# Minibinder mutations against a nucleotidyltransferase domain

The target was a nucleotidyltransferase domain-containing protein from Oscillospiraceae.

Target sequence: MKELDFIRDQIVRIADPTRIYLFGSYARGTQRPESDFDICIVARTENKRRLLTELYFLVEAEHPIDFLLYTPEEWEACLADELSFASQLSREGVLLYG

Starting binder sequence: QSVLKELLKAIAKLLEEGNYEEADKAIRALYALLSKEVRSAVSASERKKALKRRNFAKRLLKIAEINIEDGDDDDDSFGLIIEFVSRFWNFIQ

This is the structural model for those sequences.
């Protein structure tokens, strides 16, 4: 999907992530025409609030995006719990980068 | 002058005055207005233009939520919101 490739490339330039996943309705194929993209980013940062702000500020897309951000340390800690949202996402999400 | 431009001016003024509760309400109203424009579009070209405008409004809404939510009056936080309003203004010029 060309829009997702464009979004991915912008996120890579902004956040230098270790991983990017698509999740939610677009990943399940249940999206409606006006559905947001749900995008999970794993990236190192000293300030998650500021990085999220930068992502919303700089990423251009035709559809709205909801970002979810983990640091690598948070991501690994969540993966140790098989019942966590991150563990579900790692199994069911679509890997866009990493 | 369009309703969209008047709302953006009002949002900027409210943010500059520190009236964050009313700014948040105005941003939500802007998003609702643009969502209605998407639903009302009659051609693919009109829909594509309306979607781009709504996306800007959603981004503004998210930036505001992130930076107002804590009740923190940090000027750097509110400066970013105002700067994004300016970008949105320039986009619709």
């Amino acid at each position: 999907m060309k829009e997702l490739d464009f979004i991915r490339d912008q996120i890579v330039r902004i956040a230098d992530p270790t991983r990017i996943y698509l999740f939610g309705s677009y990943a399940r194929g249940t999206q409606r025409p006006e559905s947001d993209f749900d995008i999970c980013i794993v990236a190192r940062t000293e300030n998650k609030r500021r990085l999220l702000t930068e992502l919303y500020f700089l990423v251009e897309a035709e559809h709205p995006i909801d970002f979810l951000l983990y640091t690598p340390e948070e991501w690994e800690a969540c993966l140790a719990d098989e019942l966590s949202f991150a563990s579900q996402l790692s199994r069911e999400g679509v890997l866009l980068y990493g | 002058q369009s309703v969209l431009k008047e709302l953006l001016k009002a949002i900027a003024k409210l943010l500059e005055e520190g009236n964050y509760e009313e700014a948040d309400k105005a941003i939500r109203a802007l998003y609702a207005l643009l969502s209605k424009e998407v639903r009302s579009a009659v051609s693919a070209s009109e829909r594509k233009k309306a979607l781009k405008r709504r996306n800007f409004a959603k981004r503004l809404l998210k930036i505001a939520e992130i930076n107002i939510e804590d009740g923190d009056d940090d000027d750097d936080s509110f400066g970013l919101i105002i700067e994004f309003v300016s970008r949105f203004w320039n986009f619709i010029q």

All structures and binding outcomes here were predicted computationally, and none was measured in an experiment.

## I63V

The first variant shortened I63, which lay in binder helix 3 against target Y56 and F57. Predicted affinity fell, so the starting design remained the incumbent. V63 touched target T53 and Y56 but no longer F57, and binder N67 and S77 lost their hydrogen bonds to target R49, although salt bridges formed nearby. Valine probably filled too little of the space beside the aromatic rings.

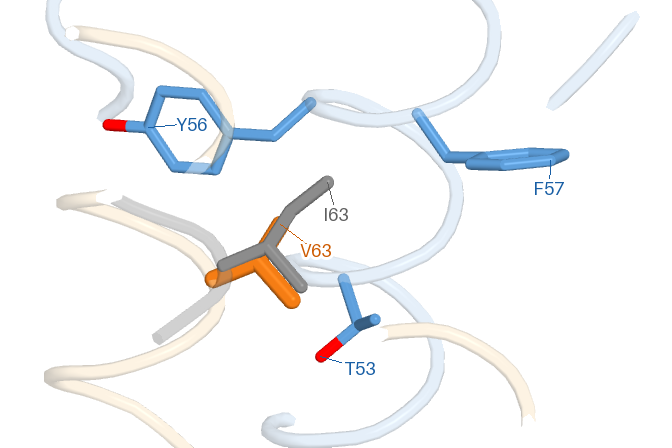
I63V with target T53, Y56 and F57, showing the old side chain in gray, the new one in orange and target residues in blue. Only one of the repeated predictions is pictured each time, with dashes for its possible hydrogen bonds; only those that persist from model to model count as bonds in the text.

## K62W

K62, in binder helix 3, rested on target Y56 and formed a salt bridge with D66. Replacing it with tryptophan lowered predicted affinity. The ring spread over target D36, Y56, P64, I65 and D66, but the salt bridge was gone. Near these acidic residues, a positive charge seemed more useful than broader contact.

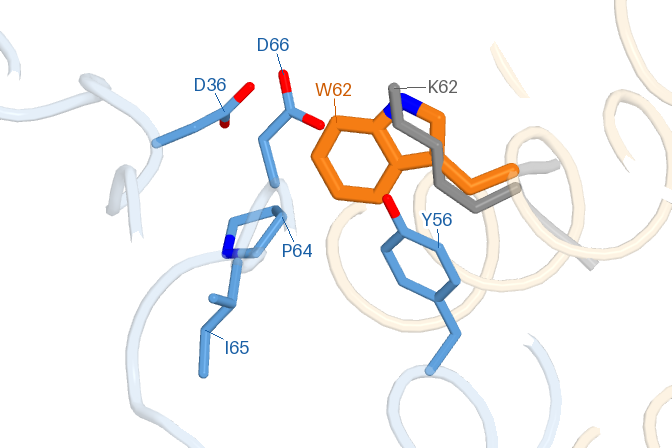
K62W with target D36, Y56, P64, I65 and D66.

## R59V

Valine replaced R59 of binder helix 3, which hydrogen-bonded to the backbone of target Y56 and F57 and paired with E60. Predicted affinity fell sharply. V59 only leaned on target Y56. Its short nonpolar side chain could supply neither hydrogen bonds nor charge, which likely explained the loss.

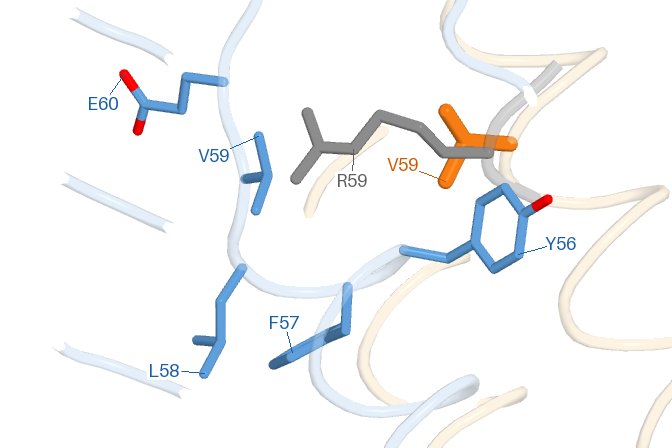
R59V beside the target stretch from Y56 to E60.

## F84V

In binder helix 4, F84 sat against target F57. A valine here brought a large drop in predicted affinity. V84 still touched F57, and binder L80 joined it, so the contact partners alone did not explain the result. The larger ring may have covered F57 better or supported the binder's own helix packing.

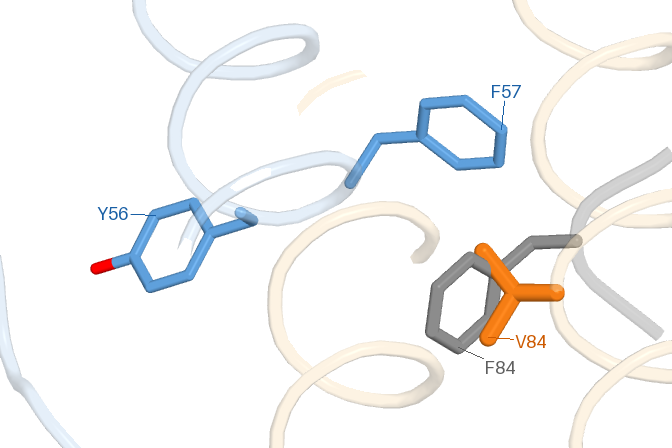
F84V with target Y56 and F57.

## K48R

This mutation put arginine in place of K48, the salt-bridge partner of target E62 in binder helix 3. Predicted affinity held about level, and the incumbent stayed. R48 made no lasting target contact, while binder D74 paired with target R49. The bridge to E62 was apparently dispensable.

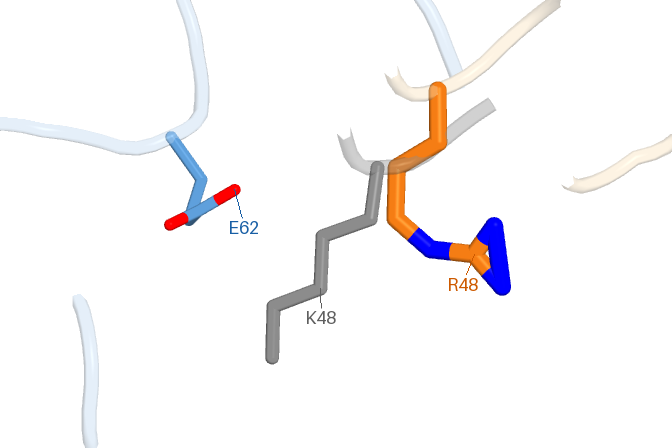
K48R with target E62.

## R39Y

R39, in binder helix 2, had no persistent contact with the target. With tyrosine there, predicted affinity was essentially unchanged. Y39 did not engage the target either, suggesting that the position lay outside the interface.

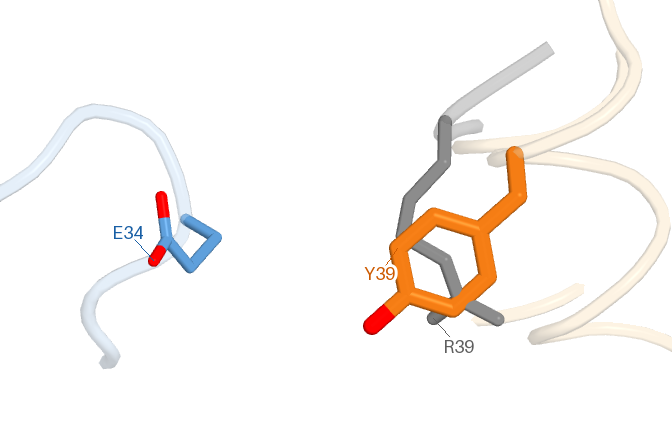
R39Y with target E34.

## I66G

Glycine removed the side chain of I66, which reached from binder helix 3 to target R49, L52 and Y56. The variant lost predicted affinity. G66 only grazed R49, and new contacts earlier in the helix did not compensate. Lost hydrophobic packing was the likely cause, perhaps compounded by glycine's tendency to destabilize helices.

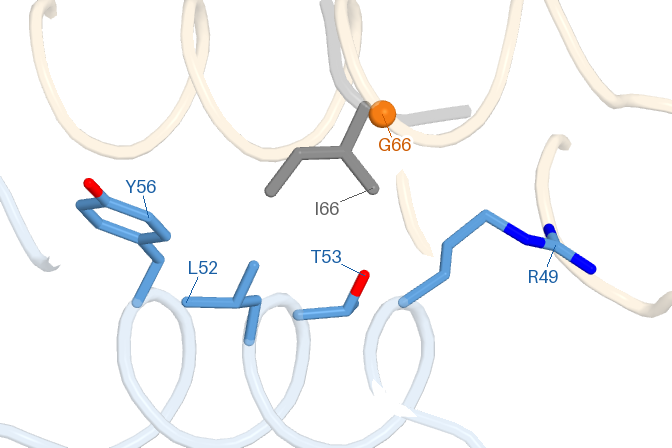
I66G with target R49, L52, T53 and Y56.

## L51Y

L51 of binder helix 3, which just brushed target E62, became tyrosine. There was little change in predicted affinity. Y51 lay against target E34, while binder L80 gained contact with target T53 and binder N67 lost its hydrogen bond to target R49. These shifts may have been minor or cancelled out.

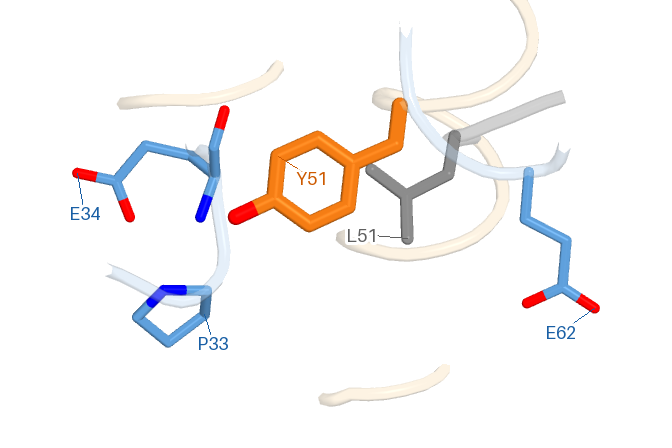
L51Y with target P33, E34 and E62.

## N55S

Serine replaced N55, a residue of binder helix 3 that hydrogen-bonded to the backbone of target A61. Predicted affinity stayed about the same, leaving the starting design as the incumbent. S55 bonded to the backbone of both A61 and H63. Hydrogen bonds to this target loop may have offered little over bonds to water.

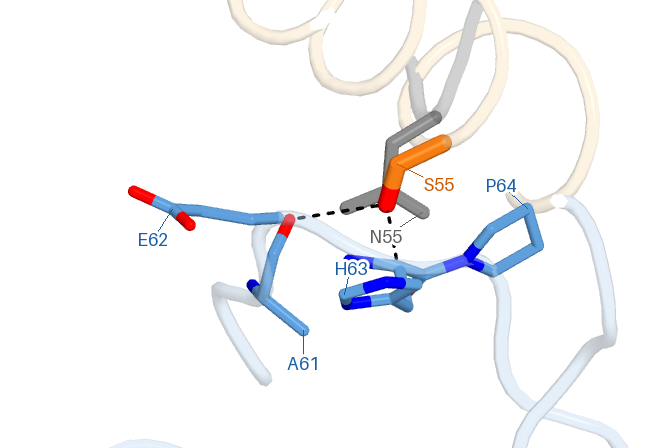
N55S with target A61, E62, H63 and P64.

## N55V

The same binder asparagine, with its bond to target A61, was next changed to valine. Predicted affinity rose, and this variant became the incumbent. V55 gave up the hydrogen bond and nestled against target H63 and P64. A compact nonpolar side chain probably suited those rings better than a polar one.

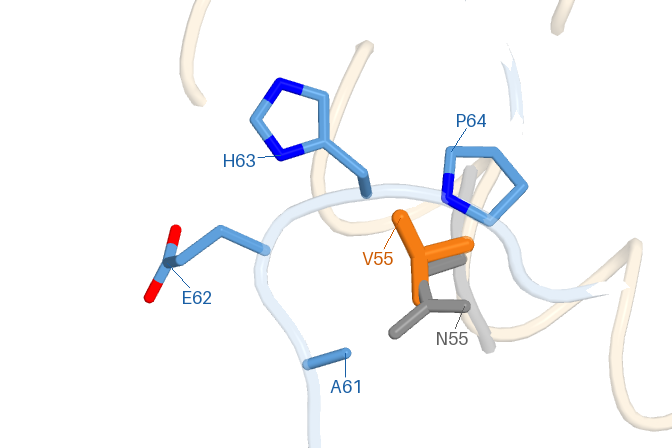
N55V with target A61, E62, H63 and P64.

## V38A

V38, in binder helix 2, made no stable target contact and was trimmed to alanine. Predicted affinity roughly matched that of the N55V incumbent, which was kept. A38 also stayed clear of the target, consistent with a position that contributed little to the interface.

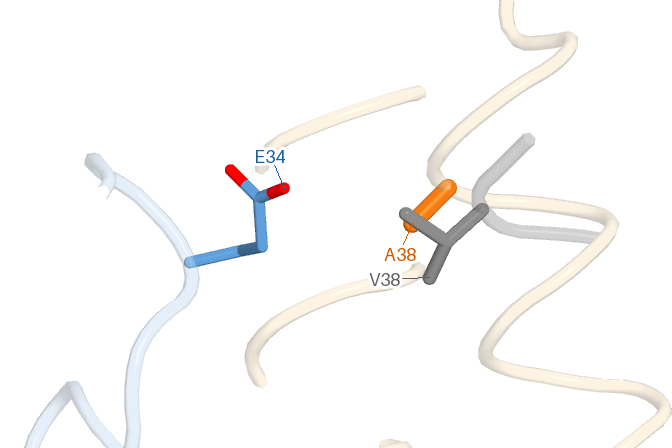
V38A with target E34.

## V55F

Phenylalanine took the place of binder V55, which lay against target H63 and P64. This reduced predicted affinity, so valine stayed. F55 kept those partners and also reached target E60 and A61. The wider contact did not explain the decline, but the ring may have been too bulky to sit comfortably against the loop.

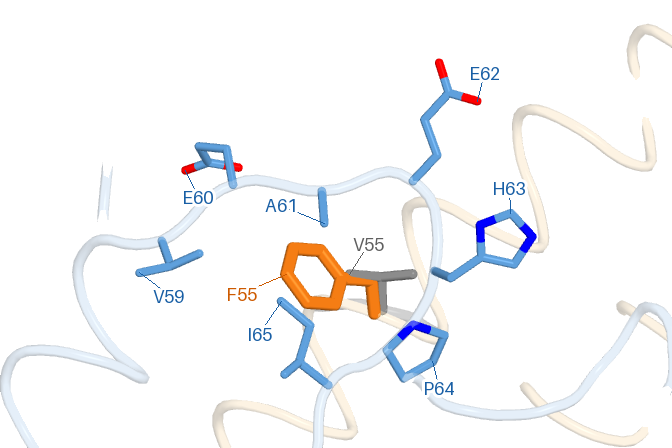
V55F beside the target stretch from V59 to I65.

## F84Y

This variant added a hydroxyl to binder F84, the ring resting on target F57. A fall in predicted affinity followed. Y84 still met F57, but binder R59 lost its salt bridge to target E60 and traded its hydrogen bond to the F57 backbone for one to target V59. The hydroxyl may have disturbed the arginine's network or been costly to bury.

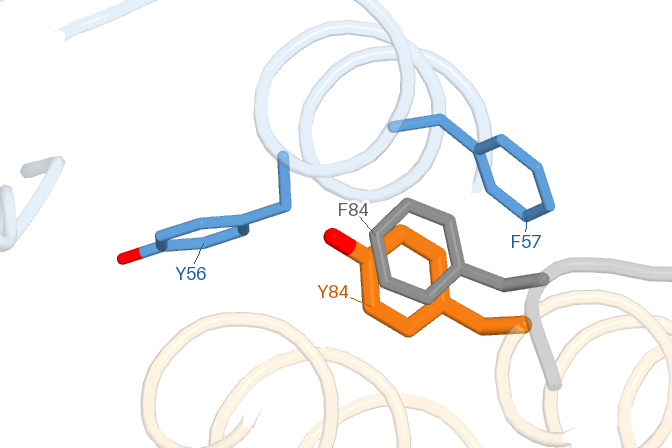
F84Y with target Y56 and F57.

## D73E

D73, in the loop between binder helices 3 and 4, lay against target R49 and formed a salt bridge with it. Lengthening it to glutamate made no appreciable difference to predicted affinity. E73 had no consistent target partner. Other aspartates in this acidic loop could plausibly have served R49 instead.

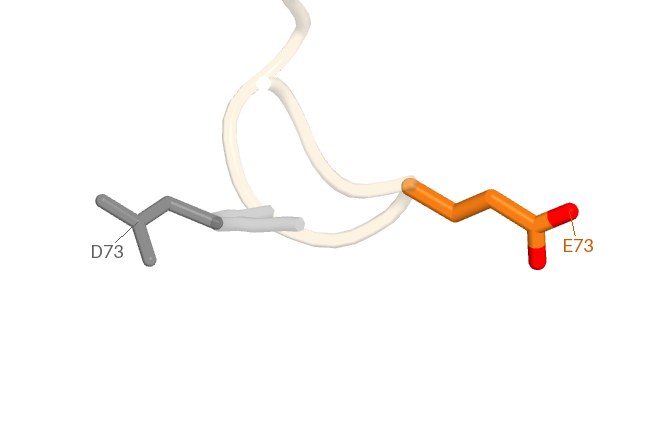
D73E, with the old binder overlaid on the new pose and no target residue close enough to draw.

## S77N

Asparagine was substituted for S77 of binder helix 4, which hydrogen-bonded to target R49. Predicted affinity hardly moved. N77 only skimmed R49, but binder D72 gained a salt bridge to that arginine, possibly making up for the lost bond.

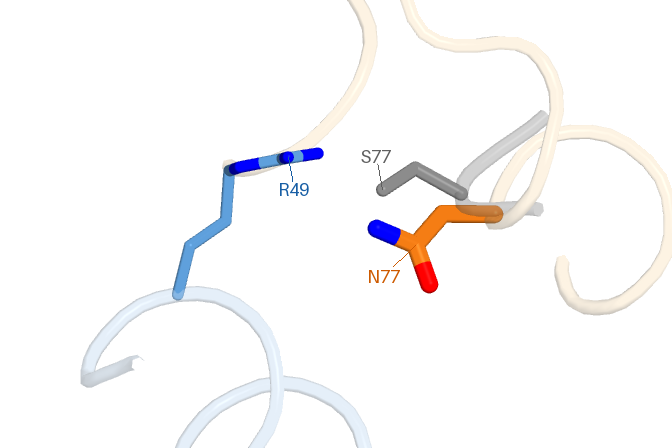
S77N with target R49.

## I63L

Binder I63, in contact with target Y56 and F57, was exchanged for its isomer leucine. Predicted affinity remained comparable, and isoleucine was retained. Like valine earlier, L63 touched target T53 and Y56 but not F57. However, it preserved the side chain's volume, and binder L80 now met F57, which may explain why it was tolerated.

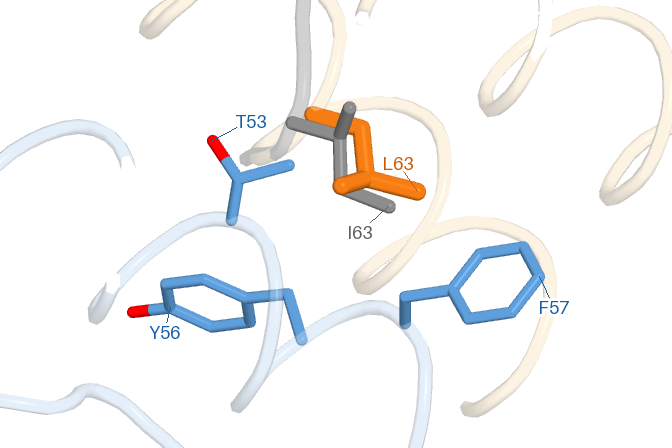
I63L with target T53, Y56 and F57.

## D75N

This mutation neutralized D75, a binder loop residue with a salt bridge to target R49. It left predicted affinity about where it had been. N75 held no regular contact with the target, again suggesting that individual charges in this loop were expendable.

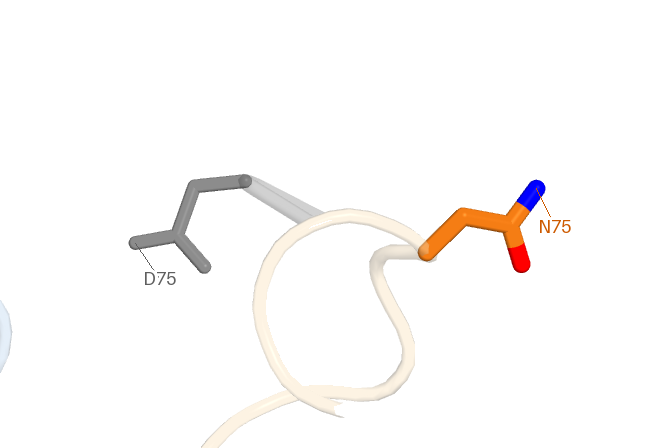
D75N, with the old binder overlaid on the new pose and no target residue close enough to draw.

## I63M

The incumbent still carried only N55V when methionine replaced binder I63, the neighbor of target Y56 and F57. Predicted affinity rose, and the mutation was kept. M63 spanned target T53, Y56 and F57 together, probably thanks to its longer, flexible side chain. Elsewhere, binder N67 settled against target R49, binder D72 formed a salt bridge with it, and binder D76 gained a backbone hydrogen bond with target R50, all of which may have helped.

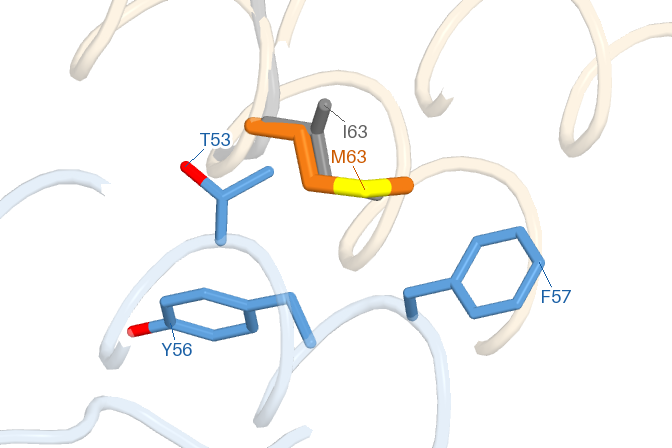
I63M with target T53, Y56 and F57.

## The design with N55V and I63M

The best design overall carried N55V and I63M. Its predicted affinity was far above that of the starting design, and its interface was modelled with confidence.

Final binder sequence: QSVLKELLKAIAKLLEEGNYEEADKAIRALYALLSKEVRSAVSASERKKALKRRVFAKRLLKMAEINIEDGDDDDDSFGLIIEFVSRFWNFIQ

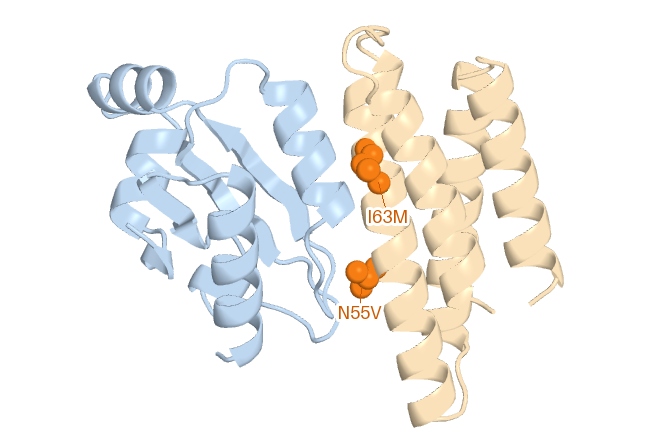
The final complex, with the target in pale blue, the binder in pale orange and the side chains introduced by N55V and I63M as orange spheres.

## What the predictions favored

The predictions favored close nonpolar packing on the target helix bearing L52, T53, Y56 and F57. On the binder, this meant a long, flexible methionine at 63, isoleucine at 66 and phenylalanine at 84. Against target H63 and P64, a compact valine at binder position 55 did best.

Long, positively charged side chains were preferred at binder positions 59 and 62, where R59 engaged the target backbone and E60, and K62 paired with target D66. The binder's acidic loop faced target R49 and R50 but tolerated single changes at 73 and 75. The mutations tried at binder positions 38, 39, 48, 51 and 77 also mattered little.

The changes to avoid, by these predictions, were above all shrinking binder R59 or F84 to valine. Also disfavored were smaller side chains at 63 or 66, bulky aromatics at 55 or 62, and a hydroxyl on the ring at 84.